# Design review: a minibinder against toxin Rv0910/MT0934

The target, toxin Rv0910/MT0934 from Gordonia paraffinivorans: MAKTSNSIEIGLSPEDTWAGLTDLSRYPEWLVILEGWNGPIPTSAELRKGTKVSSIFDINGFHWKFDWVVEKLDHASHVRLKGKAKAGIKAKLDLGVAPTAKGTEVTFTVDLGGLPLIGPVGKAVAEMVSGDLTKSLQQFREVFE

The starting binder, a 72-residue helical protein: SKEMARLRKKMQAIIDDDDLEAMEEGKKELKRARKERLAQPQTPETRAEILQLDFMYAAVQGQEKEVRAELQ

The two are predicted to dock like this:
Amino acid sequence: MAKTSNSIEIGLSPEDTWAGLTDLSRYPEWLVILEGWNGPIPTSAELRKGTKVSSIFDINGFHWKFDWVVEKLDHASHVRLKGKAKAGIKAKLDLGVAPTAKGTEVTFTVDLGGLPLIGPVGKAVAEMVSGDLTKSLQQFREVFE
Amino acid sequence: SKEMARLRKKMQAIIDDDDLEAMEEGKKELKRARKERLAQPQTPETRAEILQLDFMYAAVQGQEKEVRAELQ
């Protein structure tokens, strides 16, 4: 699988940072790879293990409809989504917050898998996604800080 | 390039429509485009296009496998 993990420090409390991360309606303002949500999205209060949501992501020039399920959610700490798209493409998203001396560290981990992502193509896609996630975290800080 | 953008749009539609005949033709078209780029000087731009073509081919092939498995 093609895995990347990116972090940024933000000058907000962990609880306020978590509120931003779980507000899916604000994702189009900061998440570079998000083309849009496909259908209704839950509110932050509705998010829990088993919650389903659908997105359209732009990865490597293609639009991918991902059907996500919340696999794990630890309030104000960590959320994991597991997703599937066509062509046998699978993904895991992990978003986490942790307190720091100056505020909160936000970590966004993406793990992409499936046959199209084996080998050199997968490495190239992981590098591209890593750059997109760094930019997205910078935008998250600009939007919410 | 314009040709790469056209190929991406075409392969996107082929995958979205689950069209097995179009997938076979799309793979042939991608192989042809890849061969053309291999005959060019290997610049960073040409290498990036070859990687994109390889990704498209793998994506079409991956969906072809899923569609065939669903017919079982």

The site combines the target's strand residues F62, H63, W64 and K86, loops around N60, A87 and P116, and a helix bearing V121. Binder helix 1 lies against target F62, H63 and K86, while helix 3 spans the aromatic residues and neighboring loops.

All structures and effects on binding here are computational predictions, not measurements. Each design is made from the template, meaning the best design so far, and compared with it.

## 1. K28A, Q52M, Q61E

Binder Q52 hydrogen-bonds to target N60, while binder K28 and Q61 have no steady target contact. With these three mutations, predicted binding holds. M52 trades the hydrogen bond for packing against target N60 and F62, possibly an even exchange. The starting design remains the template.

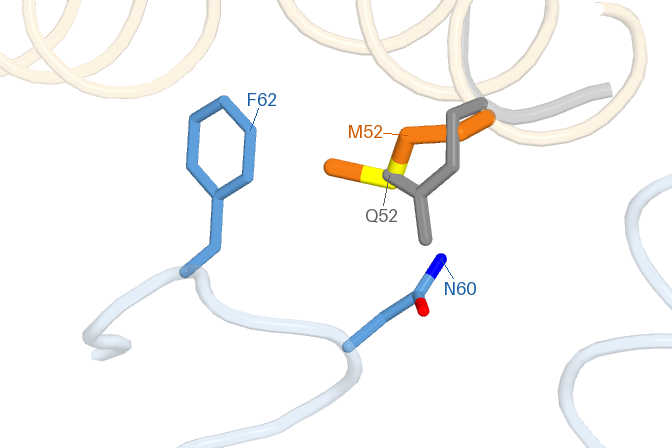
Q52M beside target N60 and F62, with the old side chain gray, the new one orange and target residues blue. These views use one predicted model apiece and draw its polar contacts as dashes; a bond that most other predictions lack is treated as absent in the text.

## 2. R8P, Q52F, Q61E

Binder R8 rests against target G61 and F62, binder Q52 bonds to target N60, and binder Q61 has no regular partner. The predicted consequence for complex formation is a large loss. P8 only grazes the target, and F52 meets target N60 while binder F55 loses it. Proline may distort helix 1, though its effect is not isolated.

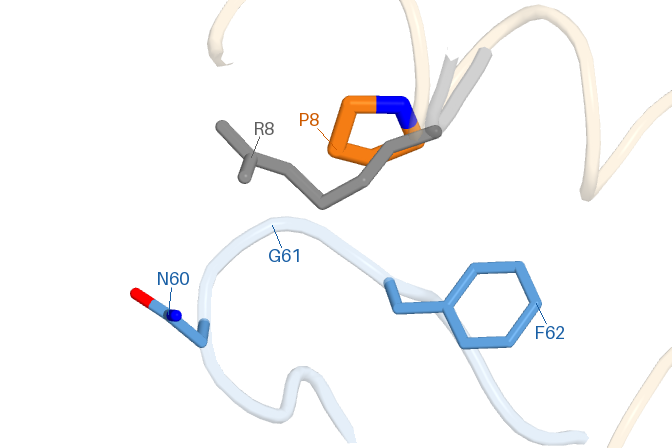
R8P beside target N60, G61 and F62.

## 3. R8V, E36R

Binder R8 touches target G61 and F62; binder E36, in helix 2, lies outside the interface. Judged against the template, the variant's predicted hold is neither firmer nor looser. V8 keeps contact with target F62 and binder I15 joins it, but binder Q12 leaves that ring and Q52 loses its hydrogen bond. A small hydrophobic side chain seems sufficient at position 8. Neither mutation is retained.

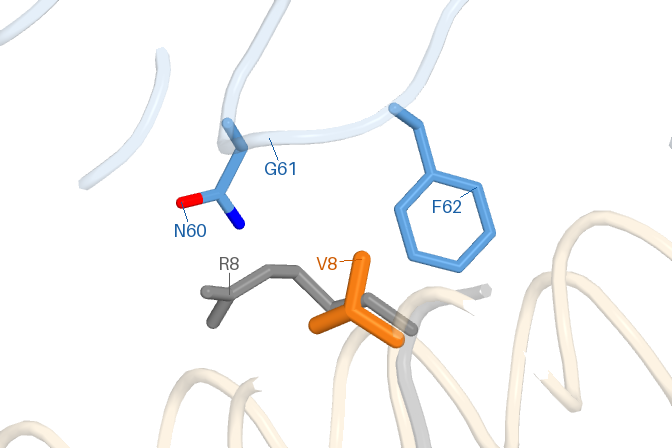
R8V with target N60, G61 and F62.

## 4. K9N, L51A, F55D

Binder F55 sits among target N60, F62, W64, L117 and V121. Binder L51 brushes target V121 and A124, and binder K9 makes no lasting contact. Together, these mutations make predicted binding far worse. The binder cannot be placed reliably, so its contacts are unknown. A likely cause is the cost of burying a charged aspartate in a hydrophobic patch, although the other mutations may contribute.

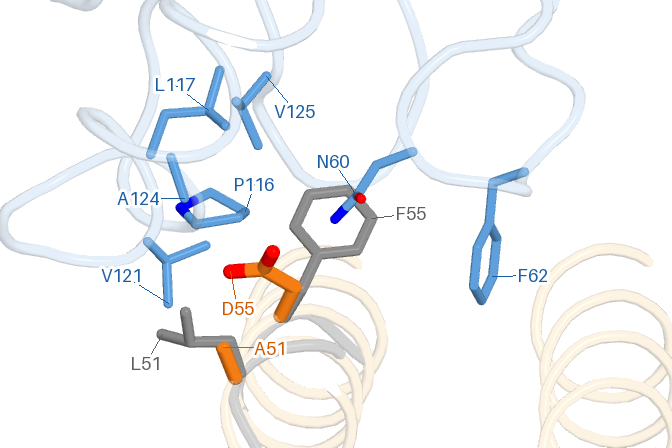
F55D and L51A, laid onto the template's pose, with target F62, V121 and A124.

## 5. R8D, F55P

Binder R8 and F55 both touch target F62, with F55 also covering the adjoining hydrophobic patch. For complex formation, the computed result is a large loss. Again, no dependable binding arrangement emerges. Proline removes the aromatic ring and may bend helix 3, while aspartate reverses the charge at position 8; either could be responsible.

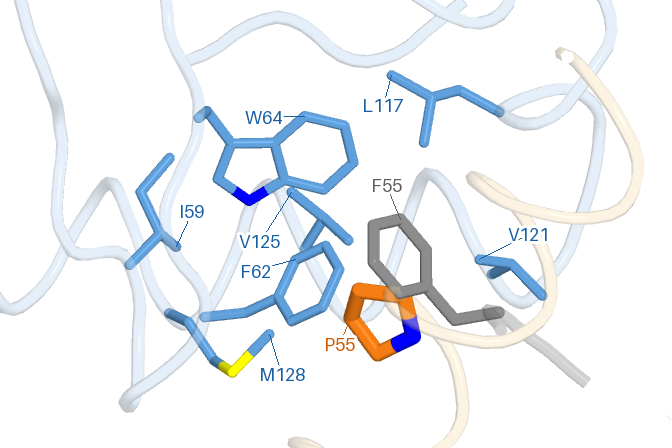
F55P among target F62, W64, L117, V121 and V125.

## 6. R8V, K28A, A58L

Binder R8 contacts target G61 and F62, binder A58 contacts target P116, and binder K28 is outside the interface. Relative to the template, the modelled hold is firmer. V8 lies against target F62 and L58 against target P116. Leucine may cover that proline ring more fully. R8V and K28A each appear in earlier neutral designs, which fits this reading, but A58L is never tested alone. This design becomes the template.

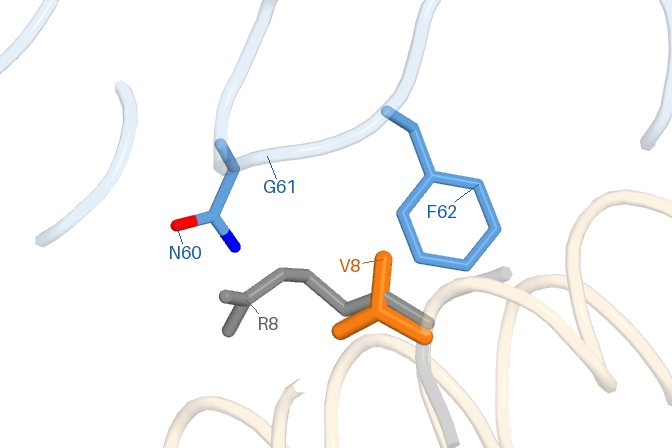
R8V next to target N60, G61 and F62.

## 7. D17G, E21K

Binder D17, in the loop after helix 1, grazes target K86; binder E21, in helix 2, has no steady partner. With this pair, predicted binding improves. Neither new residue engages the target, but binder I15 shifts from target K86 to W64, and the backbones of binder I15 and D16 lose their hydrogen bonds to that lysine. Glycine may let the helix end settle differently, or the reduced negative charge may help. Both mutations join the template.

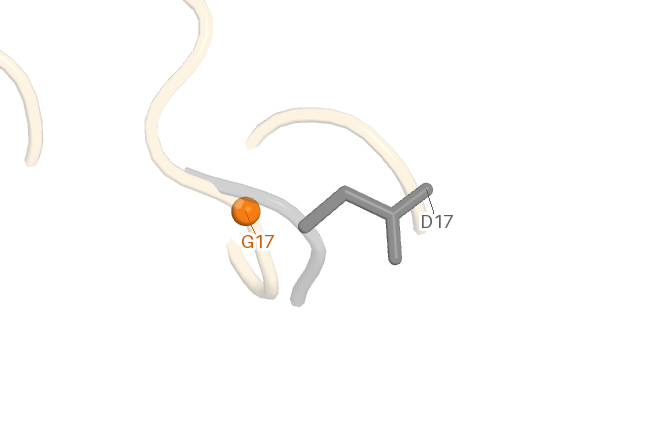
D17G, with no target residue close enough to be drawn.

## 8. K35A, Q52H

Binder Q52 now only brushes target N60, and binder K35 sits off the interface in helix 2. The expected effect on complex formation is essentially none. H52 hydrogen-bonds to the backbone of target N60, perhaps recovering little more than the cost of displacing water. The template is unchanged.

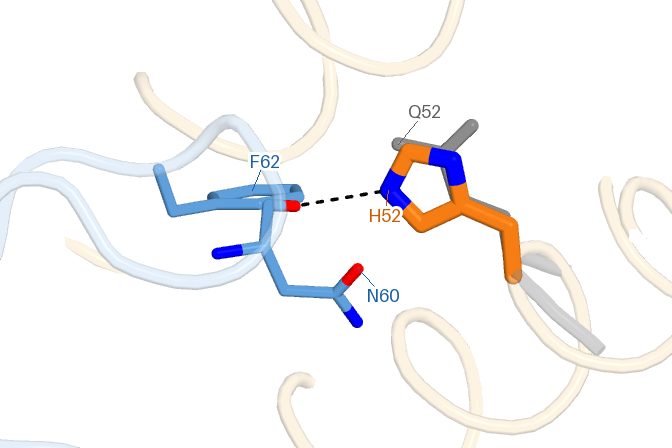
Q52H beside target N60 and F62.

## 9. K2A, A13K, Q52H

Binder K2 and A13, both in helix 1, lack steady contacts, while Q52 skims target N60. Against the template, the predicted grip is about the same. H52 again bonds to that residue's backbone, and binder E66 gains a hydrogen bond to the backbone of target G88. Added hydrogen bonds apparently need not improve an interface, and the template stays.

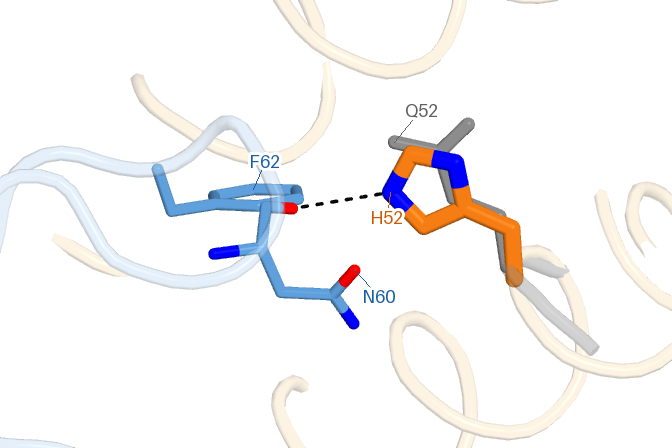
Q52H with target N60 and F62.

## 10. I15L, E66D

Binder I15 nestles against target F62 and W64, and binder E66 lies along target A87 and G88. These conservative mutations worsen predicted binding. L15 keeps target F62 and makes a backbone hydrogen bond to target K86, but loses W64. D66 bonds to the backbone of target A87, while binder L58 and Q61 lose target L115. Altered branching and shorter reach may each disturb the fit.

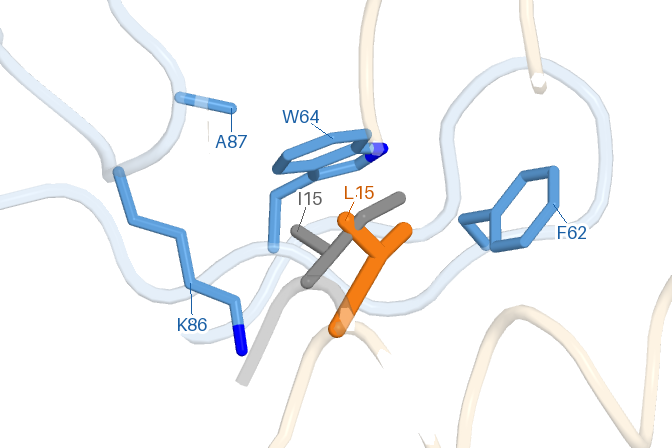
I15L among target F62, W64, K86 and A87.

## 11. E45R, Q52H, Q61K

In binder helix 3, E45 has no steady contact, Q52 grazes target N60, and Q61 leans on target L115. Judged against the template, the computed hold is firmer. H52 bonds to the backbone of target N60, K61 stays against target L115, and R45 remains unengaged. Since Q52H brings no gain in designs 8 and 9, contacts alone do not explain this; added positive charge is one possibility. All three mutations carry forward.

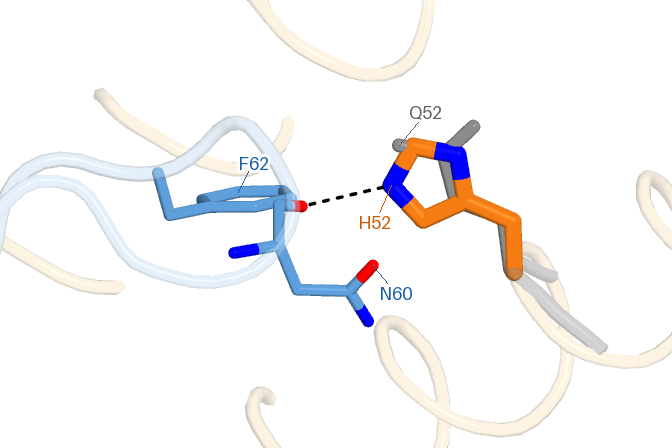
Q52H near target N60 and F62.

## 12. Q12E, D16E

Binder Q12 lies against target F62 and H63 and hydrogen-bonds to the latter's backbone; binder D16 brushes target K86. With both changed to glutamate, predicted binding worsens sharply. E12 keeps the backbone bond and adds another to target H63, but loses its packing there, while E16 remains marginal. Binder L51 and L58 lose target V121 and L115, respectively. The extra negative charge may be poorly tolerated, though the contacts offer no clear explanation.

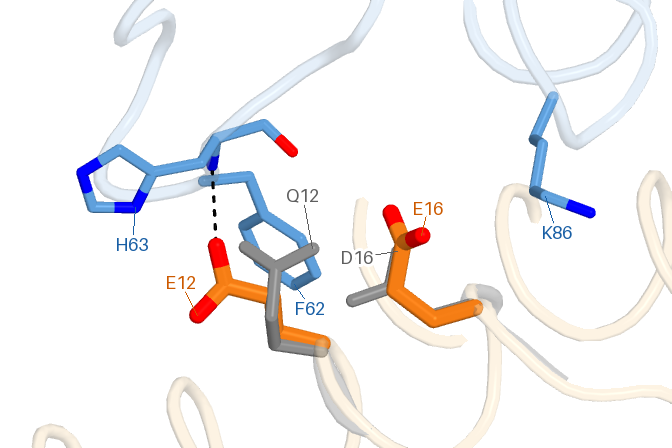
Q12E and D16E with target F62, H63 and K86.

## 13. Q12M, L58F

Binder Q12 combines packing with its bond to the backbone of target H63, and binder L58 covers target L115 and P116. The predicted consequence for the complex is a large loss. Both replacements keep their packing partners, but M12 lacks the hydrogen bond, and binder F55 exchanges target V125 for L117. The missing bond, crowding by the new ring, or both may be responsible.

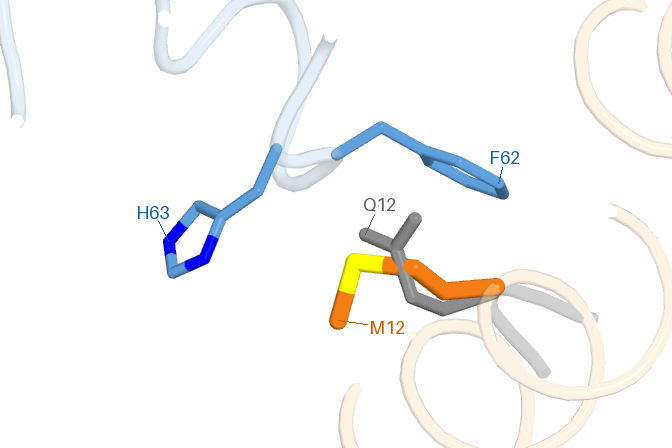
Q12M beside target F62 and H63.

## 14. V8H, H52L, F55S

Binder V8 touches target F62, binder H52 bonds to target N60, and binder F55 spans target N60, F62, W64, P116, V121 and V125. Compared with the template, the modelled hold is far looser. H8 reaches target G61 and F62, while L52 loses the hydrogen bond. S55 bonds to target N60 but retains packing only with V121. A small polar side chain probably cannot replace the ring's buried surface, though all three mutations may matter.

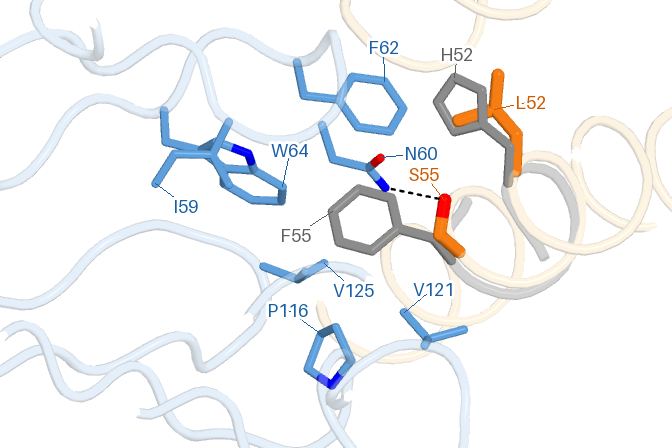
F55S and H52L among target N60, F62, W64 and V121.

## 15. I15V, A59R

Binder I15 contacts target F62 and W64, and binder A59 lightly touches target W64, A87 and P116. With this pair, expected binding becomes far worse, and the binder's position is too uncertain to assign contacts. Arginine may be too large and charged for the space around A59, while valine may weaken the aromatic packing.

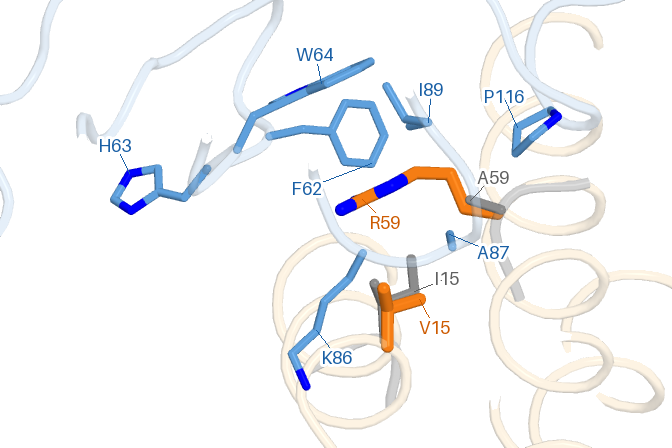
A59R and I15V with target F62, W64, A87 and P116.

## 16. M56I, Q63M

Binder M56 rests on target F62; binder Q63 lies along target K86 and A87, bonding to the latter's backbone. For complex formation, the prediction is a large loss. Both new residues keep their packing partners, but the hydrogen bond disappears and binder F55 loses target F62. Methionine's lack of an amide may matter, as may the branched isoleucine beside binder F55.

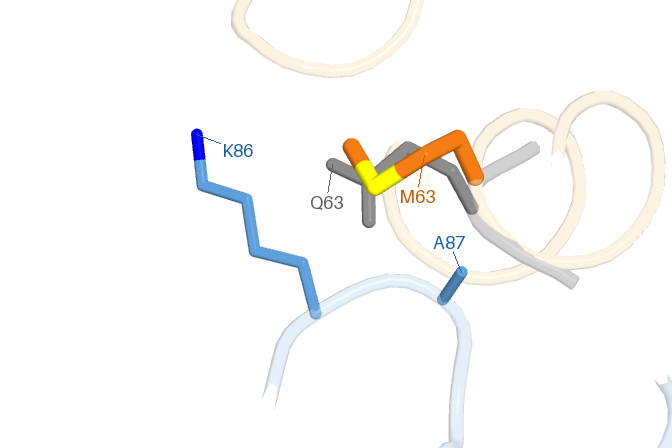
Q63M beside target K86 and A87.

## 17. A5E, P44E, F55L

Binder A5 and P44 have no steady contacts, whereas F55 fills the target's hydrophobic patch. Set against the template, the predicted grip is far looser, with no trustworthy placement of the binder. Leucine is hydrophobic too, so the result suggests that position 55 needs the ring's size and flat shape, although the added glutamates could also hurt.

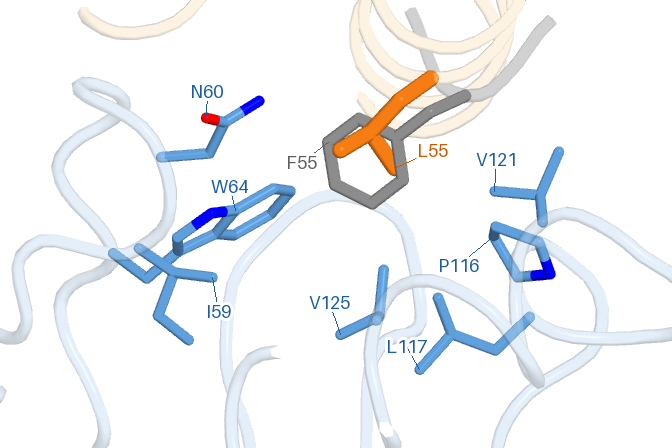
F55L among target N60, W64, P116, V121 and V125.

## 18. Q63Y, E66N

Binder Q63 contacts target K86 and A87 and bonds to the latter's backbone; binder E66 covers target A87 and G88. These mutations greatly worsen predicted binding. Y63 reaches target W64 but loses the hydrogen bond, N66 scarcely meets the target, and binder L58 and K61 lose target L115. The new aromatic contact apparently cannot offset a poorer fit along these loops.

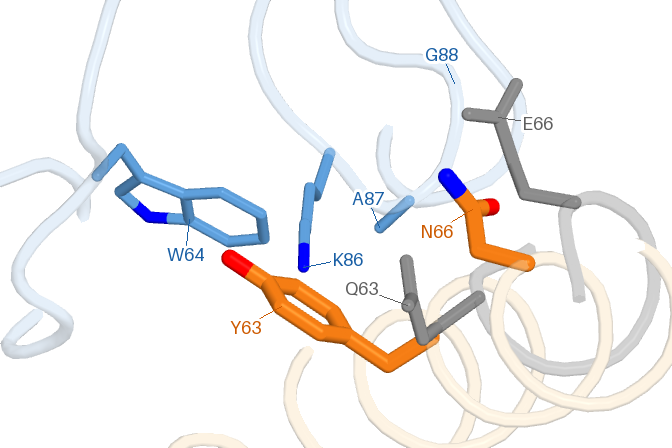
Q63Y and E66N with target W64, K86, A87 and G88.

## What the predictions favor

Design 11 is the best overall, with a confidently modelled interface and far better predicted binding than the start. It carries R8V, D17G, E21K, K28A, E45R, Q52H, A58L and Q61K.

Its sequence: SKEMARLVKKMQAIIDGDDLKAMEEGKAELKRARKERLAQPQTPRTRAEILHLDFMYLAVKGQEKEVRAELQ

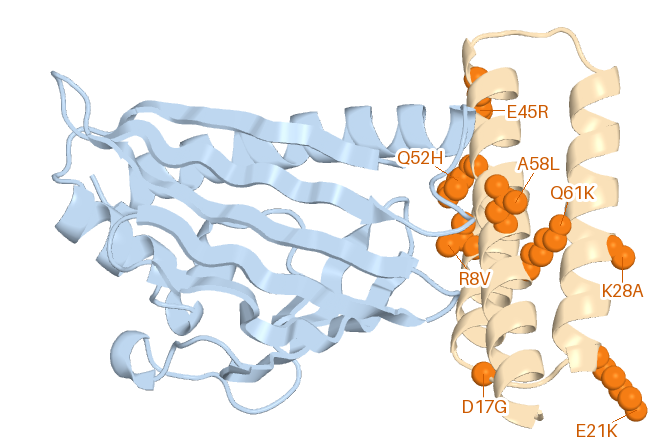
The final complex, with the target pale blue, the binder pale orange and side chains that differ from the start as orange spheres.

The predictions favor a hydrophobic center built on binder F55, whose ring spans target F62, W64, P116, V121 and V125. Binder V8, M11, I15 and M56 supply nonpolar packing around target F62, while binder leucines 51 and 58 cover target P120/V121 and L115/P116, respectively.

Around that center, they favor neutral glutamines at binder positions 12 and 63, bonded to the backbones of target H63 and A87, and a glutamate at binder position 66 along target A87 and G88. Binder position 52 is more permissive, accepting glutamine, methionine or histidine. Glycine at 17 and a less acidic binder surface accompany predicted gains, though their separate roles are unresolved.

The predictions argue against replacing binder F55, putting proline within the contact helices, adding bulky charge at 59, or giving up either glutamine. Even conservative mutations at binder 15 and 66 occur only in poorer designs. Every design combines mutations, so these preferences remain inferences.